Designing a nanobody against an Immunity protein 63 domain-containing protein

A surface that mixes opposite charges with exposed hydrocarbon poses an awkward chemical problem: a binder must cover the greasy parts while compensating the polar groups it pulls away from water. This site on an Immunity protein 63 domain-containing protein is such a surface, with aspartates, arginines and leucines spread over helices and loops.

The target sequence is: MNVQEETFRGFANPVDPSPAELRSWAYQPDSVPLTSMPQDWDLLVAGDHLVATLFELAMDPACPARRFALHCLYIYAADGIRTNFRAHPKRRFRKLVEQAERVGDELMRNWAHNSRVLLARPDLFVYRDWCEGGLVRENRRL

The starting nanobody is: EVQLVESGGGLVQAGGSLRLSCVASGIEIELHVMAWYRQPPGNERDWVATIKLDVTWYADSVKGRFTVSRDNAKNTLYLQMNSLEPEDTATYYCWDRNNRIWGQGTLVTVSS

Predicted starting complex, target first:
């Protein structure tokens, strides 16, 4: 018998969601709006234990929360670059880029292209421009 | 090997303050999502606070009274607890979310 009930959000603790909880939410995101999540939830979600799930969600054009998952993939890359990949292995990030190039649609291949540019020139990284659209200093355009 | 060792727990009167420490080895605490949880006697563990880089999150029950921080040079996570209430009585645990590893815990008892 459960002694503690989960929140109505479908998360045991939304600051440490499981892959299954995240996936379930991503296909029914209106059940728990993003505005009711903890502040900066995208930063919390973008981590090594969830990156495989985020990638799966971003790769699925039918996923209603696809844009959130993709945004978290940009944050994941940002955390890699700004910590010189001390926060997570560069090899794992490169493998996701390679997979997106091989089997991703236009949106995911664009993420992969932007990620390749950043890997080649990490000195061009500007956090906000990158997380908002994959832009780096030299590639910004009007 | 990753190890987290909490200290600083003890007996304190309501309204008092304590600072808990969690010394980490085998990881760079700066790079991980670190958290404090607490387990009241006979209950499940409850989330208290989380820190990732320079962003922090708090449970509603402790917001404004507790502060999570870290000293990267000492590889140590802190929980500053102010305005303690008897309901804060629990064993407090340090949690490394990246490795999903707990410390051994430190007992905090808040008396009326």
């Amino acid at each position: 018998m459960n002694v503690q009930e989960e929140t109505f959000r479908g998360f045991a603790n939304p600051v440490d969601p499981s892959p299954a909880e995240l996936r379930s939410w991503a296909y029914q995101p209106d059940s728990v709006p993003l505005t009711s999540m903890p502040q900066d939830w995208d930063l919390l979600v973008a981590g090594d234990h969830l990156v495989a799930t985020l990638f799966e969600l971003a790769m699925d054009p039918a996923c209603p929360a696809r844009r959130f998952a993709l945004h978290c993939l940009y944050i994941y890359a940002a955390d890699g670059i700004r910590t010189n990949f001390r926060a997570h292995p560069k090899r794992r990030f490169r493998k996701l880029v390679e997979q997106a190039e091989r089997v991703g649609d236009e949106l995911m291949r664009n993420w992969a292209h932007n990620s390749r540019v950043l890997l080649a020139r990490p000195d061009l990284f500007v956090y906000r421009d990158w997380c908002e659209g994959g832009l780096v200093r030299e590639n910004r355009r009007l | 090997e990753v190890q987290l060792v909490e200290s600083g727990g003890g007996l304190v009167q309501a309204g008092g303050s304590l600072r808990l420490s969690c010394v980490a080895s085998g990881i760079e605490i700066e790079l991980h999502v670190m958290a404090w949880y607490r387990q009241p006697p006979g209950n499940e563990r409850d989330w208290v606070a989380t820190i990732k880089l320079d962003v922090t999150w708090y449970a509603d029950s402790v917001k404004g009274r507790f502060t999570v921080s870290r000293d990267n040079a000492k590889n140590t996570l802190y929980l500053q607890m102010n305005s303690l209430e008897p309901e804060d009585t629990a064993t407090y645990y340090c949690w490394d979310r990246n490795n999903r590893i707990w410390g051994q815990g430190t007992l905090v008892t808040v008396s009326s």

All structures and binding effects here are inferred by computation, not observed. Numbering runs sequentially along each chain, without an antibody scheme. Every mutation is made in the template, meaning the best nanobody so far, whose binding loops are CDR1, CDR2 and CDR3.

We begin with p.Leu53Asp/p.Arg97Tyr. In CDR2, Leu53 grazes target Asp79 and Arg82. In CDR3, Arg97 hydrogen-bonds to the target backbone at Val15 and Leu44 and rests against Asp16 and His49. With this pair, predicted binding gets much worse. No reliable pose emerges, so the cause is uncertain, though a new carboxylate near target Asp79 could be repelled.

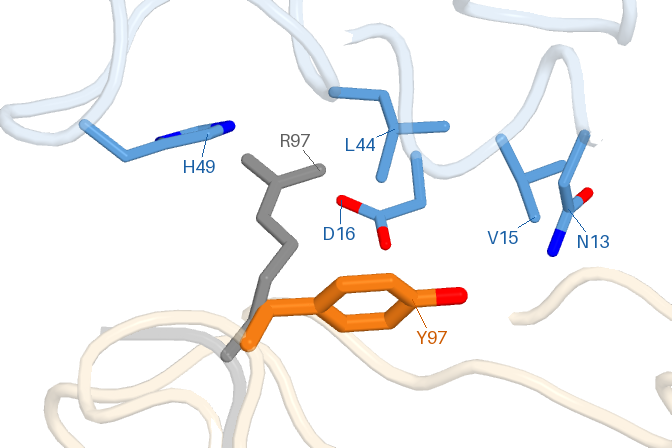
The p.Arg97Tyr site, with the old side chain gray, the new one orange, and target Asn13, Val15, Asp16, Leu44 and His49 blue. Each close-up shows one of several predicted models, with close polar atoms joined by dashes; the text goes by what most predictions agree on, which may be fewer bonds.

The mutant p.Leu31Val/p.Arg97Met replaces the same arginine and shortens CDR1's Leu31, which lies against target Thr83 and Arg86. Computationally, it binds more favorably than the template, and takes its place. Val31 meets target Arg86 and Ala87, while Met97 keeps target Asp16 and His49 without the backbone bonds. Binder Trp95 gains a hydrogen bond to target Asp16. Better packing may outweigh the lost bonds, but neither mutation can be credited alone.

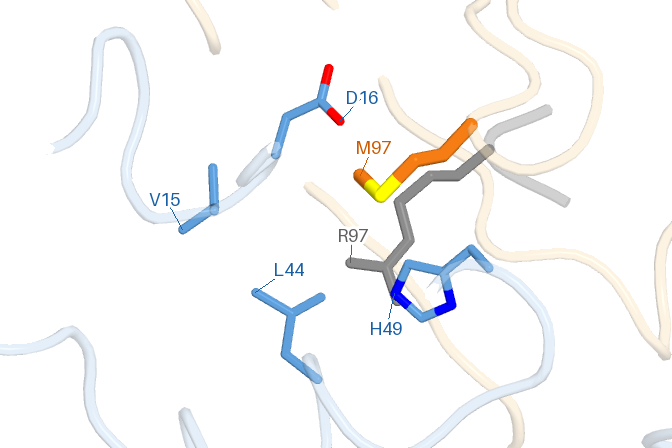
The p.Arg97Met site with target Val15, Asp16, Leu44 and His49.

In p.Val31Leu/p.Trp57Leu, the valine beside target Arg86 and Ala87 reverts. CDR2 also gives up Trp57, which hydrogen-bonds to the target's Gln39 backbone and covers its Asp40, Leu43 and Leu44. Predicted affinity turns out far lower. Leu31 reaches only target Arg86, and Leu57 only target Asp40. Leucine has neither the indole's breadth nor its hydrogen-bond donor, a likely cost, although the reversion may contribute.

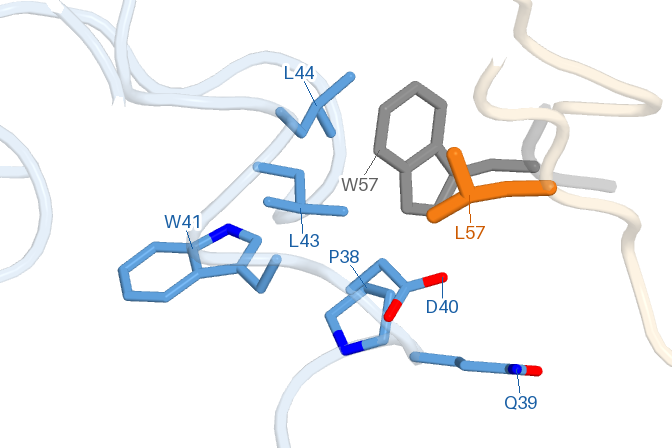
The p.Trp57Leu site with target Gln39, Asp40, Leu43 and Leu44.

Next is p.Lys52Asp/p.Leu53Phe. Binder Lys52 forms a salt bridge with target Asp79, hydrogen-bonds to the target backbone at Leu43 and Ala46, and lies along Leu43 and Leu44. Its neighbor Leu53 touches target Asp79 and Thr83. Here modelled binding gets much worse. The nanobody cannot be placed with confidence, plausibly because aspartate offers negative charge to oxygens that suit an ammonium group. The phenylalanine's share is unknown.

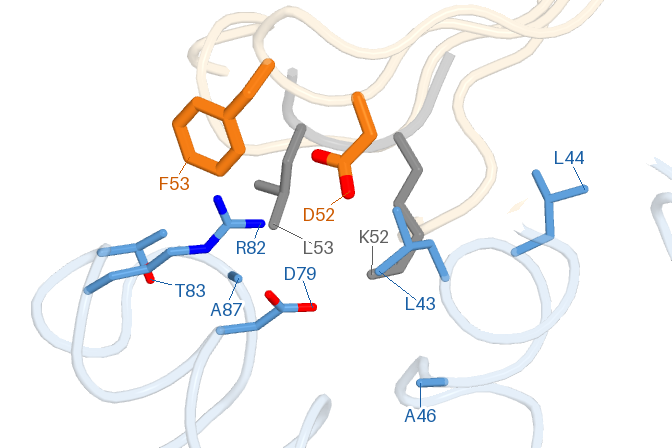
The p.Lys52Asp/p.Leu53Phe sites with target Leu43, Leu44, Ala46, Asp79 and Thr83.

The mutation p.Asn99Thr alters a CDR3 residue with no lasting hold on the target. Computationally, this mutant compares favorably and becomes the template. Thr99 makes no persistent contact either, and binder Trp95 loses its hydrogen bond to target Asp16. The contacts do not explain the gain.

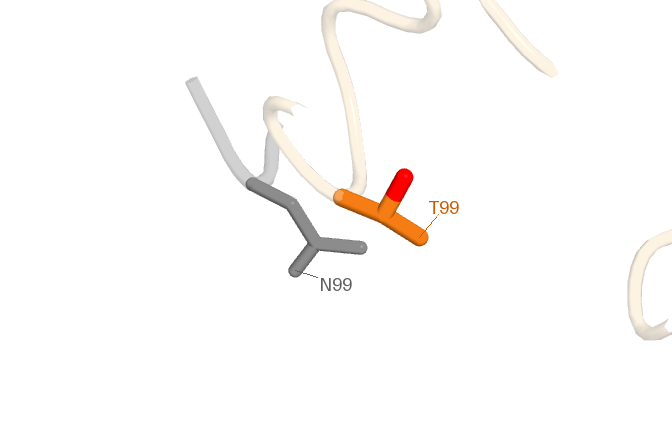
The p.Asn99Thr site, with no target residue near enough to draw.

With p.Lys52Val, only the lysine linking target Asp79 to the Leu43 and Ala46 backbone changes. Expected affinity is far lower, and no convincing pose is found. This isolates the lysine's importance: a short hydrocarbon presumably cannot replace its reach, charge and hydrogen bonding.

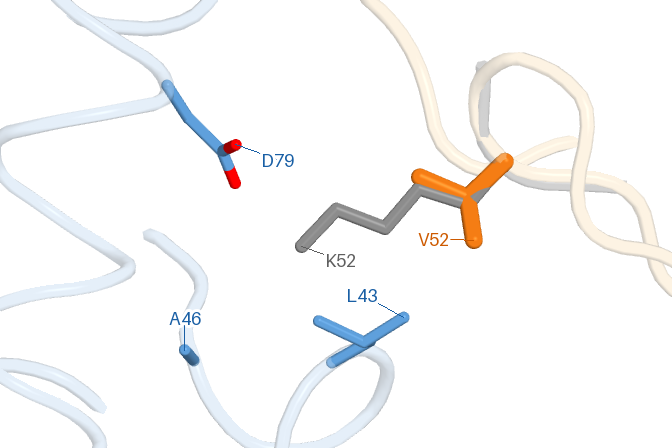
The p.Lys52Val mutant laid onto the template's pose, with target Leu43, Ala46 and Asp79.

Consider p.Glu30Gln/p.Trp95Arg. Binder Glu30 pairs with target Arg86, while binder Trp95 just brushes target Asp16. When it comes to this mutant, predicted binding gets much worse. Gln30 scarcely reaches target Arg86, although target Asp16 gains a salt bridge from Arg95 and a hydrogen bond from binder Tyr37. A new ion pair need not repay the loss of another, and removing the large ring may also cost something.

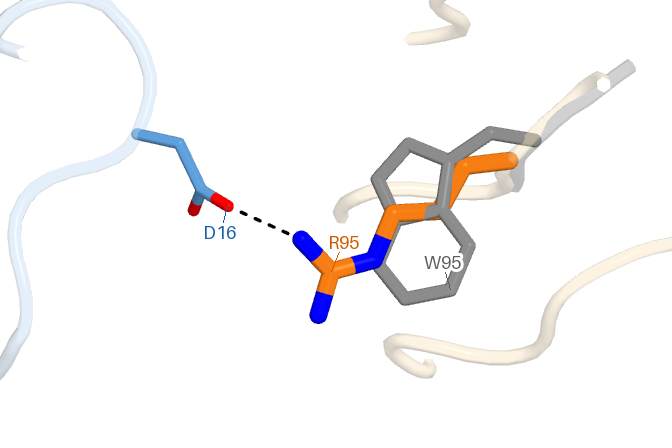
The p.Trp95Arg site with target Asp16.

The mutation p.Val31Trp enlarges a side chain nestled against target Thr83, Arg86 and Ala87. Computationally, it binds less favorably than the template. Trp31 retains target Thr83 and Arg86 but misses Ala87, suggesting that a bulky ring fits this corner less well.

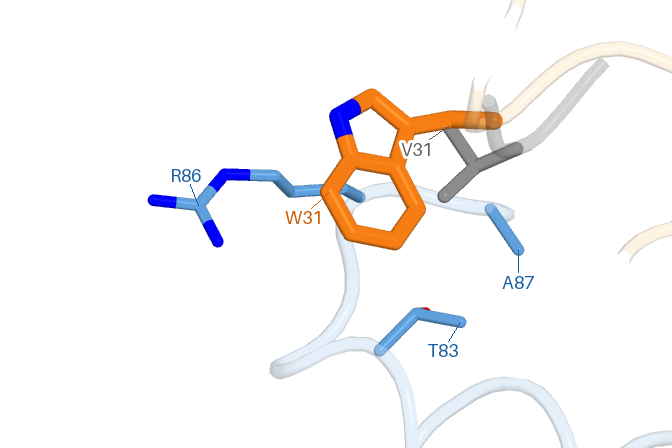
The p.Val31Trp site with target Thr83, Arg86 and Ala87.

In CDR3, p.Arg100Pro replaces an arginine that forms a salt bridge with target Asp16. Predicted affinity turns out lower. Pro100 has no regular partner. Binder Tyr37, Trp47 and Lys52 gain contacts with target Asp16, Asn13 and Leu43, respectively, but these apparently cannot offset the missing charge pair or proline's constraint on the loop.

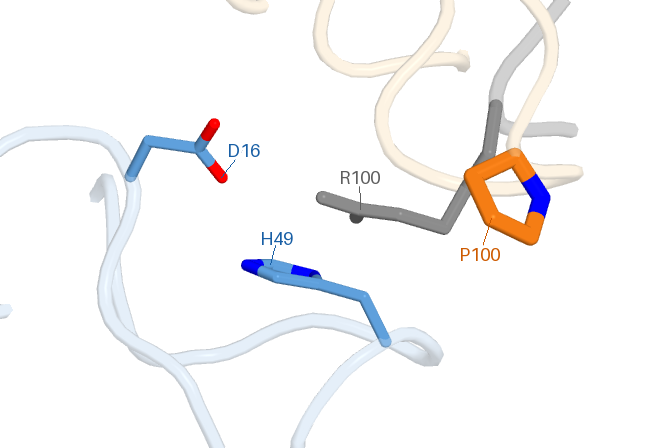
The p.Arg100Pro site with target Asp16 and His49.

The mutant p.Val31Pro/p.Val55Asn changes the valine against target Thr83, Arg86 and Ala87, plus a CDR2 valine resting on target Leu43. Modelled binding gets better, and both mutations enter the template. Pro31 sits on target Ala87, and Asn55 only skims target Leu43. Binder Glu28 loses its salt bridge to target Arg86, but binder Glu30 now packs against that arginine. Binder Val33 meets target His49, and binder Tyr37 hydrogen-bonds to target Asp16. Proline may set CDR1 in a useful shape, though its effect cannot be separated from the asparagine's.

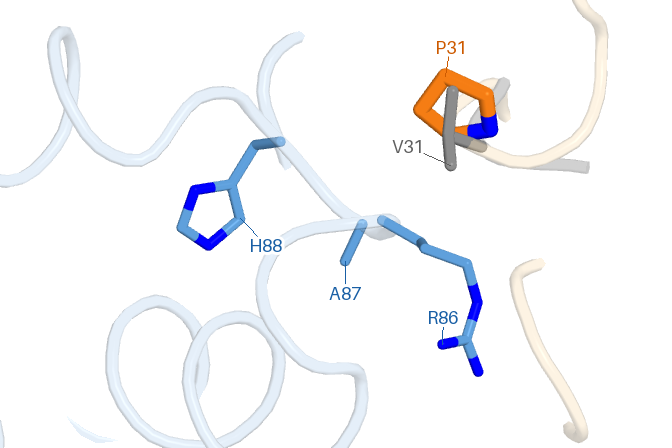
The p.Val31Pro site, the old binder laid onto the new pose, with target Arg86, Ala87 and His88.

Now take p.Val33Ile/p.Trp57Asp. Val33 touches target His49, and Trp57 spans target Gln39, Asp40, Leu43 and Leu44. Computationally, the mutant binds far less favorably, with no dependable pose. Aspartate would uncover the target's leucines and put like charge near its Asp40. That fits the earlier leucine replacement, but again a second mutation clouds the attribution.

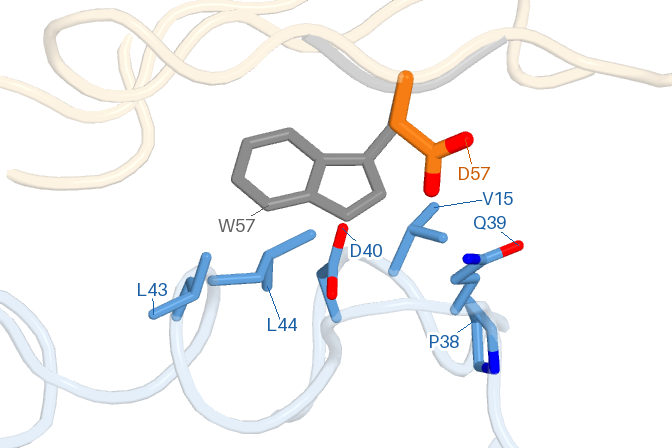
The p.Trp57Asp site, the mutant laid onto the template's pose, with target Gln39, Asp40, Leu43 and Leu44.

The mutation p.Glu30Ser shortens the glutamate that both leans on target Arg86 and pairs with its charge. Computed affinity comes out lower. Ser30 keeps no stable contact, though binder Trp47 picks up target Asn13. Serine, like glutamine earlier, is neutral, so the negative charge probably matters here.

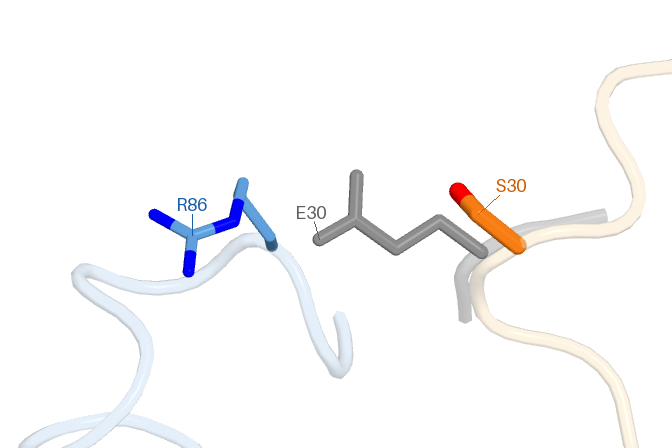
The p.Glu30Ser site with target Arg86.

In p.Lys52Ile/p.Leu53Arg, the positive charge moves one position along. The template's Lys52 engages target Leu43, Leu44, Ala46 and Asp79, and its Leu53 lies against target Asp79 and Ala87. Predicted binding gets much worse, and the pose is unresolved. A neighboring cation seemingly cannot stand in for a precisely placed lysine, and the arginine may bring its own penalty.

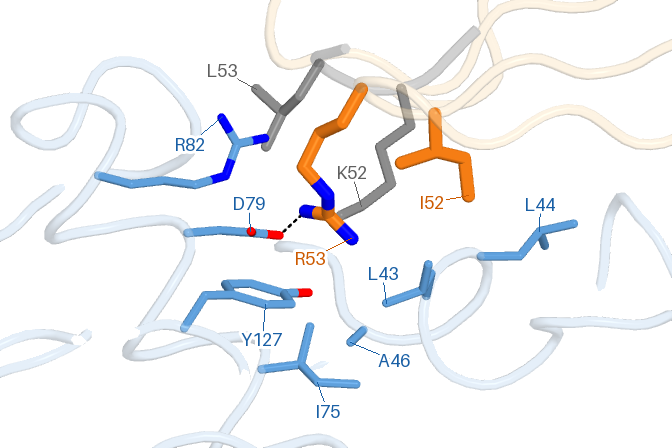
The p.Lys52Ile/p.Leu53Arg sites with target Leu43, Leu44, Ala46, Asp79 and Arg82.

With p.Pro31Ile, a branched chain replaces the ring resting on target Ala87. Computationally, this compares unfavorably with the template. Ile31 touches target Arg86 as well as Ala87, but binder Glu30 stops packing on that arginine. Proline's compactness or stiffness may help position its neighbor.

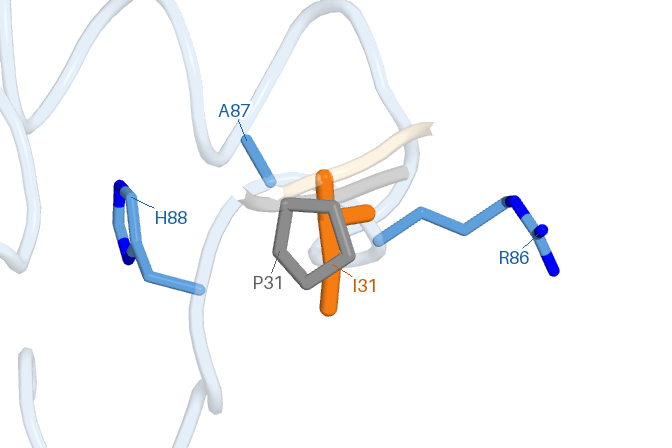
The p.Pro31Ile site with target Arg86, Ala87 and His88.

The mutation p.Trp95Phe trims a ring that, in this template, both presses on target Asp16 and hydrogen-bonds to it. Predicted affinity is about unchanged, and the template stays. Phe95 hardly meets target Asp16, binder Tyr37 loses its bond there, and binder Asn98 leaves target His49. These contacts apparently contribute little overall.

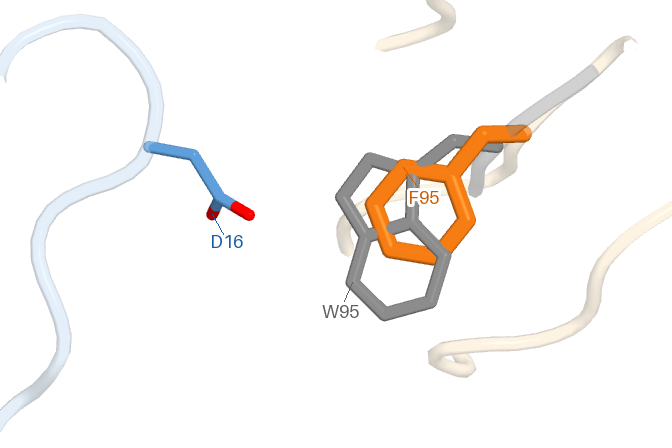
The p.Trp95Phe site with target Asp16.

The pair p.Pro31Phe/p.Leu53Gly replaces the proline on target Ala87 and the leucine against target Asp79 and Ala87. Modelled binding gets much worse. The pose shifts, with Phe31 on target Thr83 and Arg86 and Gly53 grazing target Arg82. Binder Glu30 loses its hold on target Arg86, as does binder Val33 on target His49. Added bulk in one place and lost support in another may together unseat CDR1.

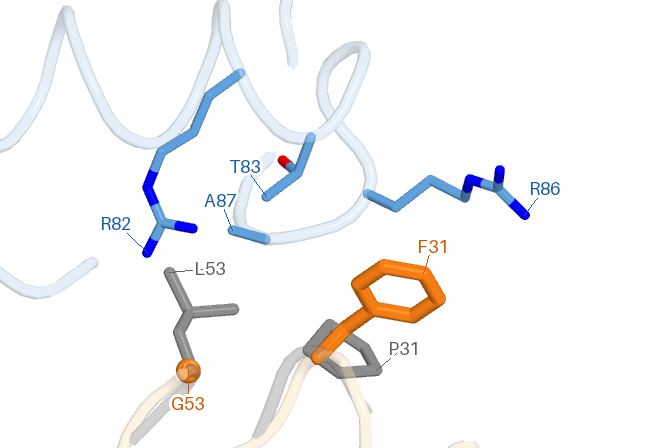
The p.Pro31Phe/p.Leu53Gly sites, the old binder laid onto the new pose, with target Arg82, Thr83, Arg86 and Ala87.

In p.Pro31Leu/p.Asp54Ala, the proline on target Ala87 changes alongside a CDR2 aspartate that pairs with target Arg82. Computationally, the mutant binds far less favorably. Leu31 contacts target Arg86 instead, Ala54 finds no lasting partner, and binder Trp47 gains target Asn13. Both the broken salt bridge and the larger residue in CDR1 are plausible causes.

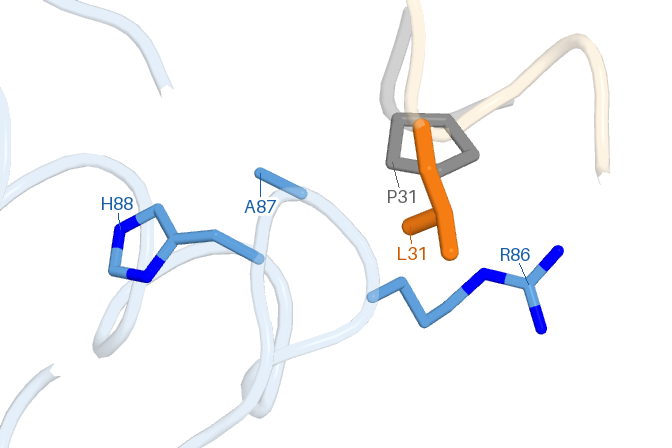
The p.Pro31Leu site with target Arg86, Ala87 and His88.

The best design overall carries p.Leu31Pro/p.Val55Asn/p.Arg97Met/p.Asn99Thr. It is predicted to bind far better than the starting nanobody, through a confidently modelled interface.

Its sequence is: EVQLVESGGGLVQAGGSLRLSCVASGIEIEPHVMAWYRQPPGNERDWVATIKLDNTWYADSVKGRFTVSRDNAKNTLYLQMNSLEPEDTATYYCWDMNTRIWGQGTLVTVSS

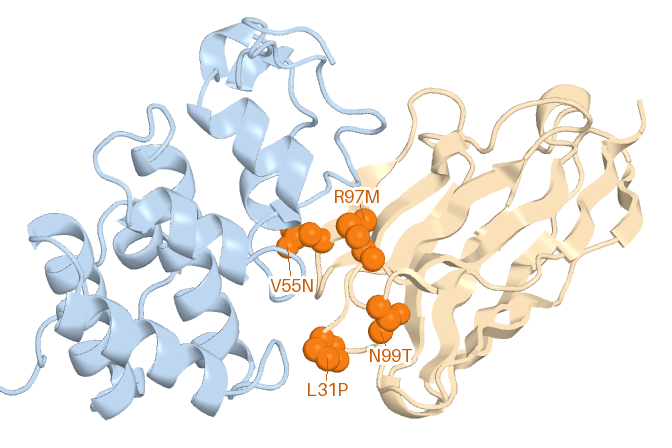
The whole final complex, with the target pale blue, the binder pale orange, and side chains that differ from the start as orange spheres.

The predictions favor a binder anchored by CDR2. Its Lys52 supplies a long, positive hydrogen-bond donor to target Asp79 and the nearby backbone, and its Trp57 spreads a broad ring over target Leu43 and Leu44. Around these, they favor matched charges: binder Glu30 with target Arg86, binder Arg100 with target Asp16, and binder Asp54 with target Arg82. The evidence for binder Trp57 and Asp54, and for keeping Leu53, comes only from paired mutations.

Elsewhere on the binder, the models prefer compact proline at 31 and, for unclear reasons, threonine at 99. Methionine at 97 and asparagine at 55 belong to favorable pairs, and either tryptophan or phenylalanine serves at 95. Framework Tyr37 and Trp47 contact the target but remain untested. Above all, the predictions discourage replacing the binder's Lys52, shrinking its Trp57, neutralizing its salt bridges or crowding its position 31.